# Mutating a minibinder against a Spy/CpxP family chaperone

The target is a Spy/CpxP family protein refolding chaperone from a Hyphomicrobiales bacterium.

Target sequence: MIEHVQHSGEKRWHGPRRAMSAEDRAAFLDARIAGVKAGLQLSAEQEKLWGPVESTVRDLGKKWGDRFAARREEWQKRREAMKDNKEPPAIDHVDRLRKRADNLAERAADMKRFADAAQPLYATLDEGQKRRLQTLIGHRRSGMMHRWHNRDRDDGPRRG

Starting binder: PDEAEEFLEYLREDDPEGYEELRSWYSLFGPDFNFDPDGDPENPSDEALREFVRFLLHFFFGV

The two are predicted to dock like this:
């Protein structure tokens, strides 16, 4: 029995006191992936197709994390320069256009890679699995998201 | 003052592709962390994005 912790029973711990370890970050991604898999309720045959989907999601998550870290580093460099009262660099509009194009191309390639990895599994999903997939990756409560998305779609015959 | 606010403003003003990528990832993770339980994850408020950036800075760098 712990009668006294260093906080004298004042409050529960608010959260981690330091950066989450790489193991903790990997565990959060694993839990997210596992939740999607569990919600799909895959058959034994479908489970054979999950591996490529999972590994691609892990690779894309890593790429995103790396890009986020790189953007923070660039921001920190500019923040340090501003502390030295240096003028901000002039904007090279052509270079900025090229960078936007490169980023869009990379994101497009990533989307295609995910689609290629997911297609074999997706082709086997029944309508219930597809609805649950939408909810699990489309964010919110199933009923609200389905109603919201239907309302925003082009609903030709029904609306027309 | 707030690192999350400063970094979000940098993305919005100086790195619009980074800002758009952040918004895309917010839609994937927002429901898991309840940053704006009544909001639309595909059109987050500035406050919701700020909280998401604060979470990410803590998650990746401990700040």

All structures and binding effects here are computed, not measured.

## 1. What does methionine do at position 25?

The first mutant changes binder tryptophan 25 to methionine. The original ring rests against target Trp64.

Result: Predicted affinity rises, and this mutant becomes the reference, the design to beat. Met25 keeps the Trp64 contact, perhaps fitting it more easily with a flexible chain.

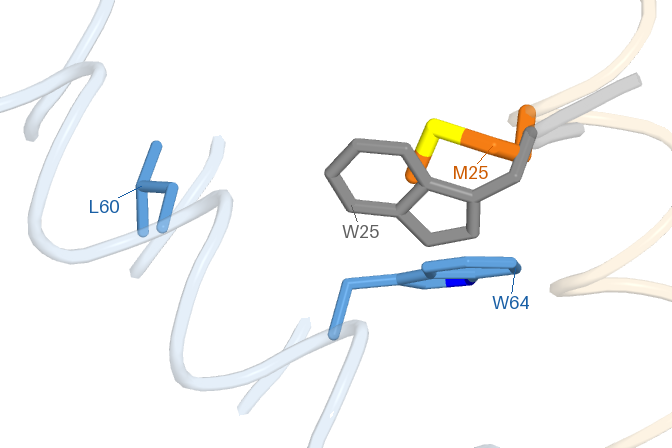
Tryptophan 25 (gray) to methionine (orange), beside target Leu60 and Trp64 (blue). These views use one predicted model apiece and draw its polar contacts as dashes; only those that persist from model to model count as bonds in the text.

## 2. What happens with lysines at 21 and 37?

We change glutamate 21 to lysine and proline 37 to lysine. Glu21 forms salt bridges with target Arg67, Arg71 and Arg107, while Pro37 grazes target Arg141.

Result: Predicted binding is far weaker, and the reference stays. No reliable binding arrangement emerges. A positive charge among arginines is a likely cause, though neither mutation is tested alone.

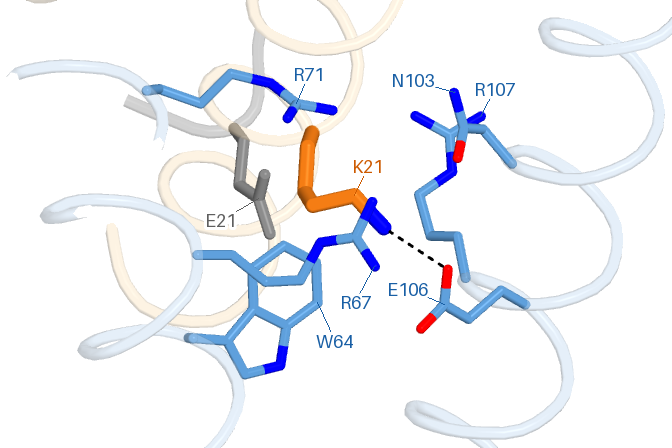
Glutamate 21 to lysine, near target Arg67, Arg71 and Arg107.

## 3. Does side-chain length matter at 36?

This mutant takes aspartate 36 to glutamate, at a loop position with no stable target contact.

Result: Predicted affinity holds about level, so Asp36 stays. The longer acid also finds no lasting partner.

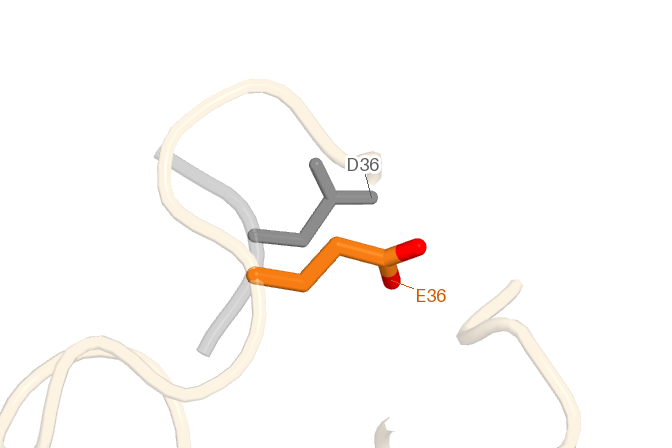
Aspartate 36 to glutamate, with no target residue close enough to show.

## 4. How does leucine compare with aspartate at 32?

In the binder's second helix, we change aspartate 32 to leucine. The aspartate forms salt bridges with target Arg32 and Arg140.

Result: The mutation is predicted to boost binding and joins the reference. Leu32 lies against target Arg32 and makes a backbone hydrogen bond with it. The binder shifts, bringing its Leu28 against target Trp64 and its Phe29 against target Val57 and Gly61. This nonpolar contact may outweigh the lost salt bridges.

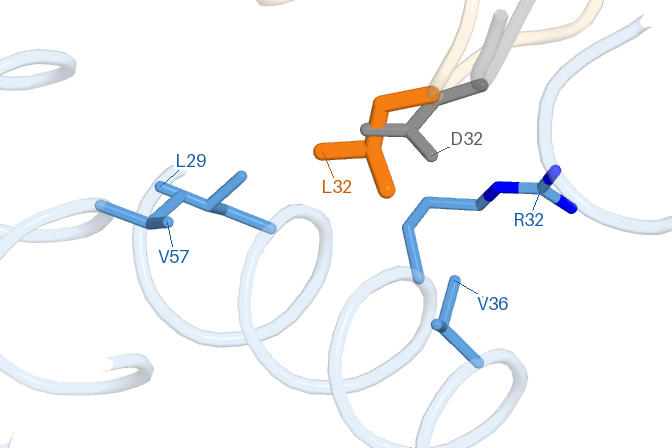
Aspartate 32 to leucine, with the old binder overlaid on the new pose, near target Leu29 and Arg32.

## 5. What do asparagine 17 and methionine 27 do together?

We change glutamate 17 to asparagine and serine 27 to methionine. Glu17 sits against target Arg100 and Asn103, while Ser27 only brushes target Met111.

Result: Predicted binding is stronger, and both mutations carry forward. Asn17 keeps the same neighbors, Met27 settles against target Met111, and binder Glu21 gains a hydrogen bond to target Asn103. The methionine pairing plausibly helps, but credit cannot be divided.

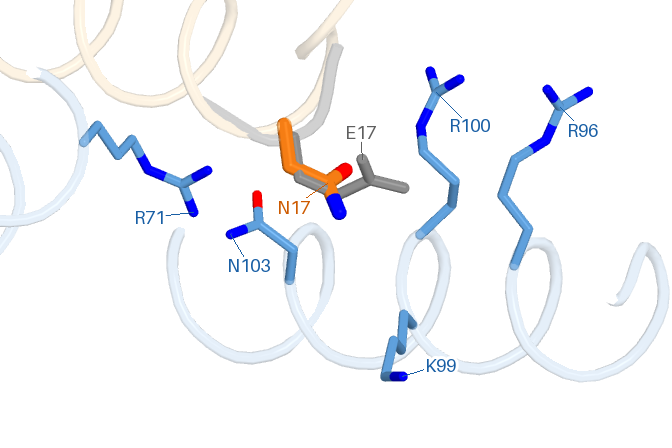
Glutamate 17 to asparagine, near target Arg100 and Asn103.

## 6. Ring or flexible chain at 59?

In the binder's third helix, we change phenylalanine 59 to methionine. The ring contacts target Met20, Arg25 and Phe28.

Result: The swap is computed to be favorable and enters the reference. Met59 keeps those contacts and adds a backbone-to-backbone hydrogen bond with target Met20. Its flexibility may let the chains approach more closely.

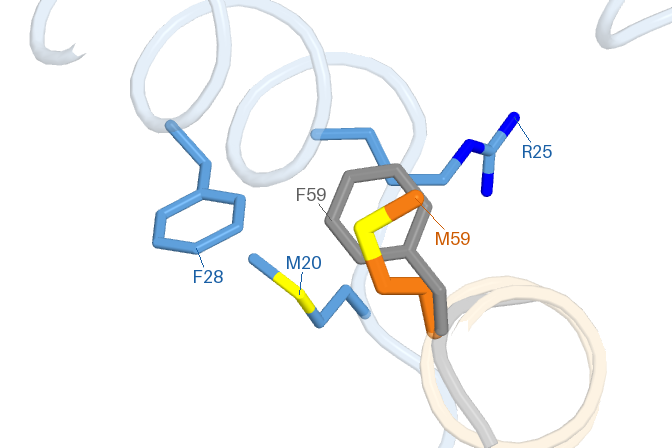
Phenylalanine 59 to methionine, beside target Met20, Arg25 and Phe28.

## 7. What does a longer acid do at 40?

Next comes aspartate 40 to glutamate. This loop residue only skims target Gly143.

Result: Predicted binding is essentially unchanged, and the reference stands. Glu40 makes no persistent contact, suggesting a peripheral position.

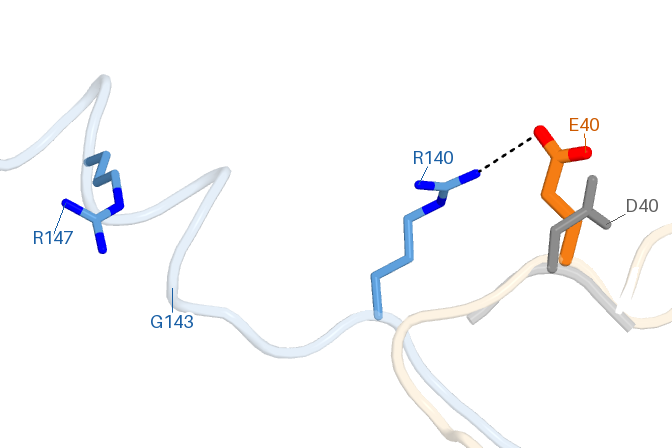
Aspartate 40 to glutamate, near target Arg140, Gly143 and Arg147.

## 8. What does a shorter acid do at 21?

We change glutamate 21 to aspartate. Glu21 now forms salt bridges with target Arg67 and Arg71, hydrogen bonds to Asn103 and leans on Arg107.

Result: The mutation is computed to be roughly neutral, so Glu21 stays. Asp21 keeps those bonds and forms a salt bridge with Arg107. Charge seems to matter more than length here.

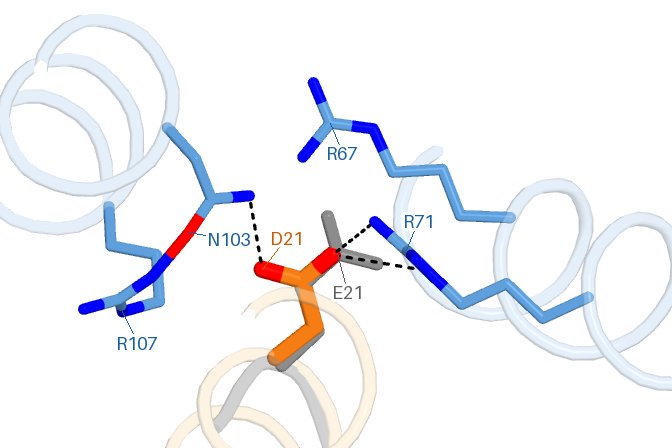
Glutamate 21 to aspartate, among target Arg67, Arg71, Asn103 and Arg107.

## 9. How does an aromatic ring fare at 17?

This mutant changes asparagine 17 to phenylalanine. In the reference, Asn17 hydrogen bonds to target Arg100 and touches Asn103.

Result: Predicted affinity falls, and Asn17 remains. The ring contacts target Arg100 and Leu104, but the hydrogen bond disappears, as does binder Glu21's bond to target Asn103. Bulk probably disturbs this polar network.

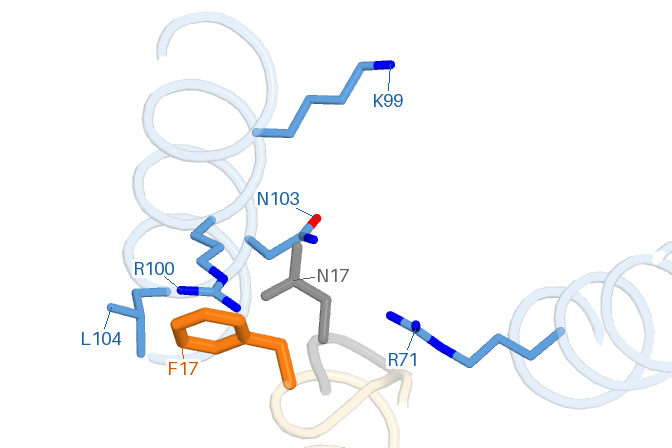
Asparagine 17 to phenylalanine, near target Arg100, Asn103 and Leu104.

## 10. What about methionine at 6 with lysine at 61?

We change glutamate 6 to methionine and phenylalanine 61 to lysine. Glu6 touches target Trp75 and forms a salt bridge with Arg79. Phe61 lies against target Ala69 and Arg72.

Result: The pair is predicted to diminish binding and is dropped. Met6 keeps Trp75 but loses the salt bridge, while Lys61 loses Ala69 and puts positive charge beside Arg72. Either could be responsible.

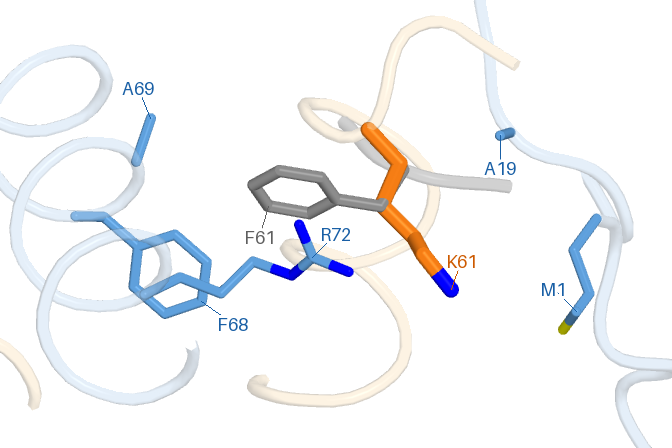
Phenylalanine 61 to lysine, near target Ala69 and Arg72.

## 11. How does the loop respond to glycines?

We change aspartate 38 to glycine and proline 41 to glycine. Asp38 forms a salt bridge with target Arg140, and Pro41 touches target His139.

Result: Predicted affinity hardly moves, and the reference stays. Neither glycine holds a target contact. The lost interactions may be minor, or offset by a new hydrogen bond from binder Asn34 to target Arg32.

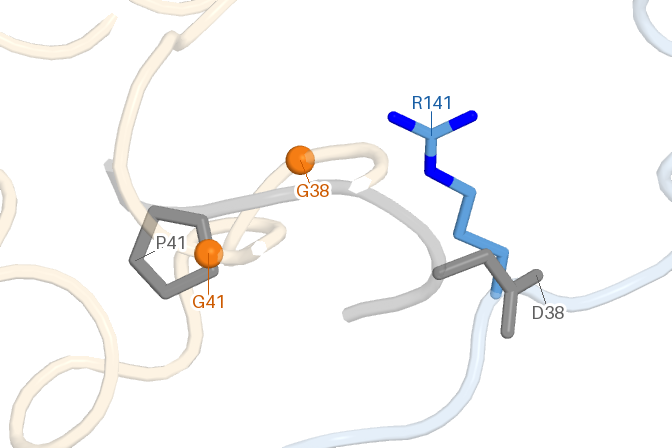
Aspartate 38 to glycine and proline 41 to glycine, with the old binder overlaid on the new pose, near target Arg141.

## 12. Does the charge at 36 matter?

Here we change aspartate 36 to alanine. The aspartate still has no regular target partner.

Result: Predicted binding is about the same, so Asp36 is kept. Ala36 merely grazes target Gly138, and the charge appears dispensable.

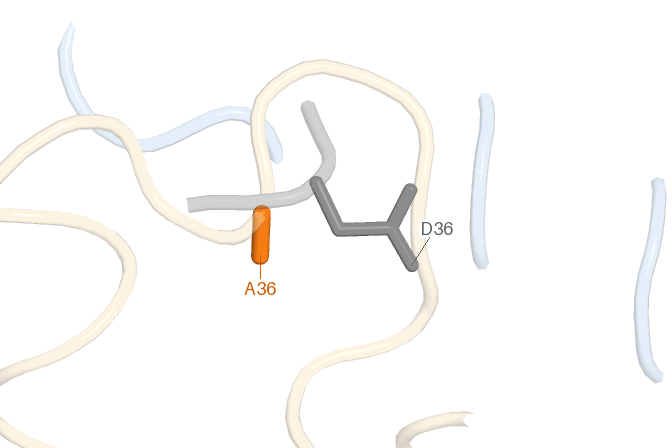
Aspartate 36 to alanine, with no target residue within drawing range.

## 13. What if methionine moves from 59 to 56?

We change leucine 56 to methionine and methionine 59 to phenylalanine. Leu56 touches target Phe68. Met59 contacts target Met20, Arg25 and Phe28, with a backbone hydrogen bond to Met20.

Result: The combination is computed to be unfavorable and is set aside. Both side chains keep their partners, but the hydrogen bond vanishes. That fits mutant 6, although Met56 may contribute.

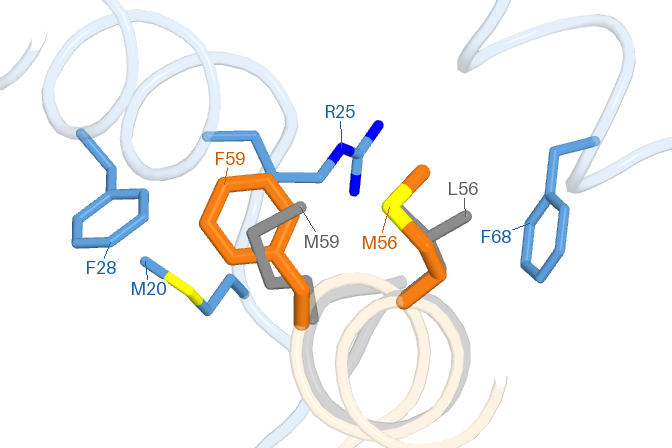
Leucine 56 to methionine and methionine 59 to phenylalanine, near target Met20, Arg25, Phe28 and Phe68.

## 14. What do leucine 7 and glutamate 31 do?

We change phenylalanine 7 to leucine and proline 31 to glutamate. Phe7, in the binder's first helix, nestles among target Phe68, Arg71, Arg72 and Trp75. Pro31 meets target Ile137 and His139.

Result: Predicted binding is weaker, so neither is kept. Leu7 loses Arg71, and Glu31 makes only glancing contacts. A looser fit at either site could explain it.

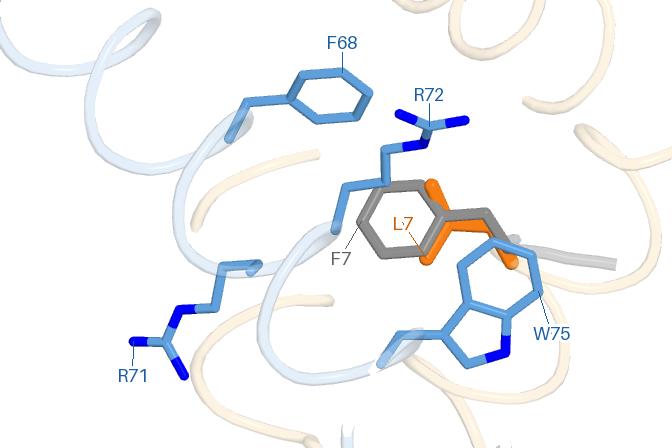
Phenylalanine 7 to leucine, among target Phe68, Arg71, Arg72 and Trp75.

## 15. What does a hydroxyl do at 60?

This mutant changes phenylalanine 60 to tyrosine. The ring lies against target Arg25, Gly65 and Ala69.

Result: Predicted affinity is about even, and Phe60 stays. Tyr60 has the same contacts, its hydroxyl apparently tolerated but unused.

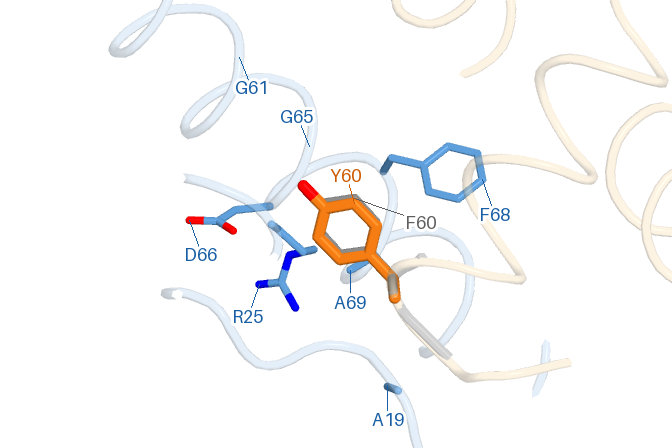
Phenylalanine 60 to tyrosine, near target Arg25, Gly65 and Ala69.

## 16. How does a small polar residue fare at 59?

We change methionine 59 to serine. Met59 spans target Met20, Arg25 and Phe28.

Result: Predicted affinity falls, and Met59 remains. Ser59 scarcely reaches Met20 and loses the other contacts and the backbone hydrogen bond. The site seems to need length as well as flexibility.

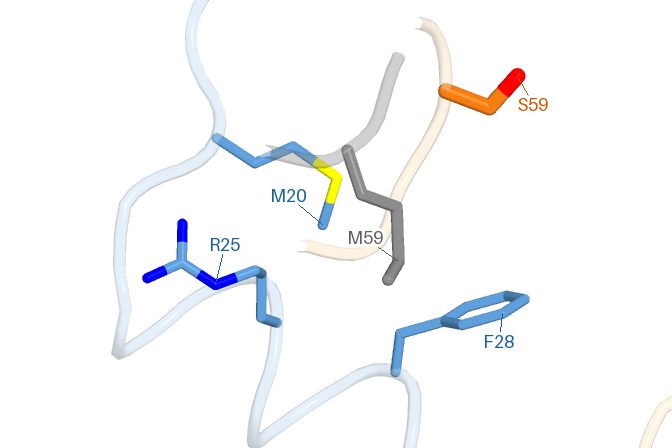
Methionine 59 to serine, beside target Met20, Arg25 and Phe28.

## 17. Proline or leucine at 41?

We change proline 41 to leucine. This loop proline rests on target His139.

Result: Predicted binding shows no real change, and the reference holds. Leu41 leaves His139 and brushes target Arg140, again suggesting that this loop contributes little.

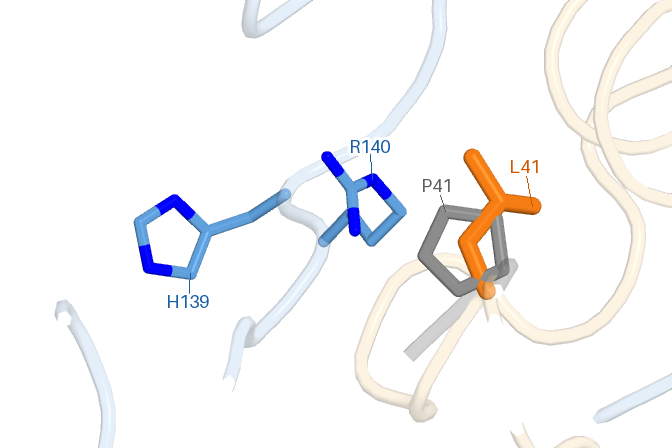
Proline 41 to leucine, near target His139 and Arg140.

## What this target wants from a binder

The best design comes from mutant 6 and carries Asn17, Met25, Met27, Leu32 and Met59. Its predicted binding is far stronger than the starting binder's, with a confidently modelled interface.

Final binder: PDEAEEFLEYLREDDPNGYEELRSMYMLFGPLFNFDPDGDPENPSDEALREFVRFLLHMFFGV

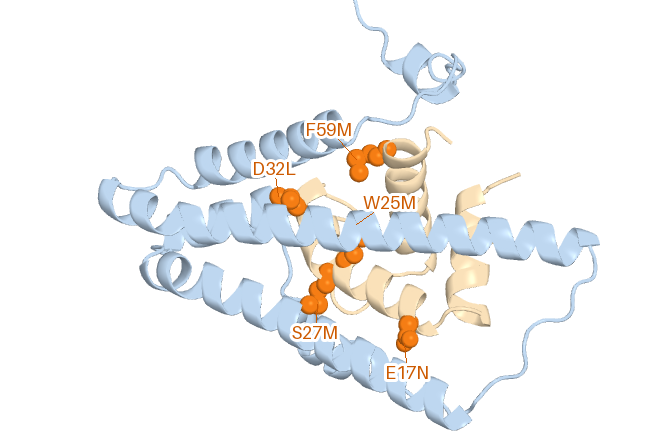
The final complex, with the target pale blue, the binder pale orange and changed side chains as orange spheres.

The predictions favor nonpolar contact along the target's helices: methionine at binder position 25 against target Trp64, leucine at 32 against target Arg32, and methionine at 59 against target Met20, Arg25 and Phe28. Binder position 60 accepts phenylalanine or tyrosine. Paired mutations give more tentative support to binder Phe7, Met27, Pro31 and Phe61.

Facing the target's arginines, the predictions favor either acid at binder position 21 and asparagine over phenylalanine at 17. Binder Glu6, which pairs with target Arg79, also seems worth keeping.

They disfavor serine or phenylalanine at 59, and probably lysine at 21 or 61, beside target arginines. Binder loop positions 36, 38, 40 and 41 tolerate the substitutions tried, with little effect on predicted binding.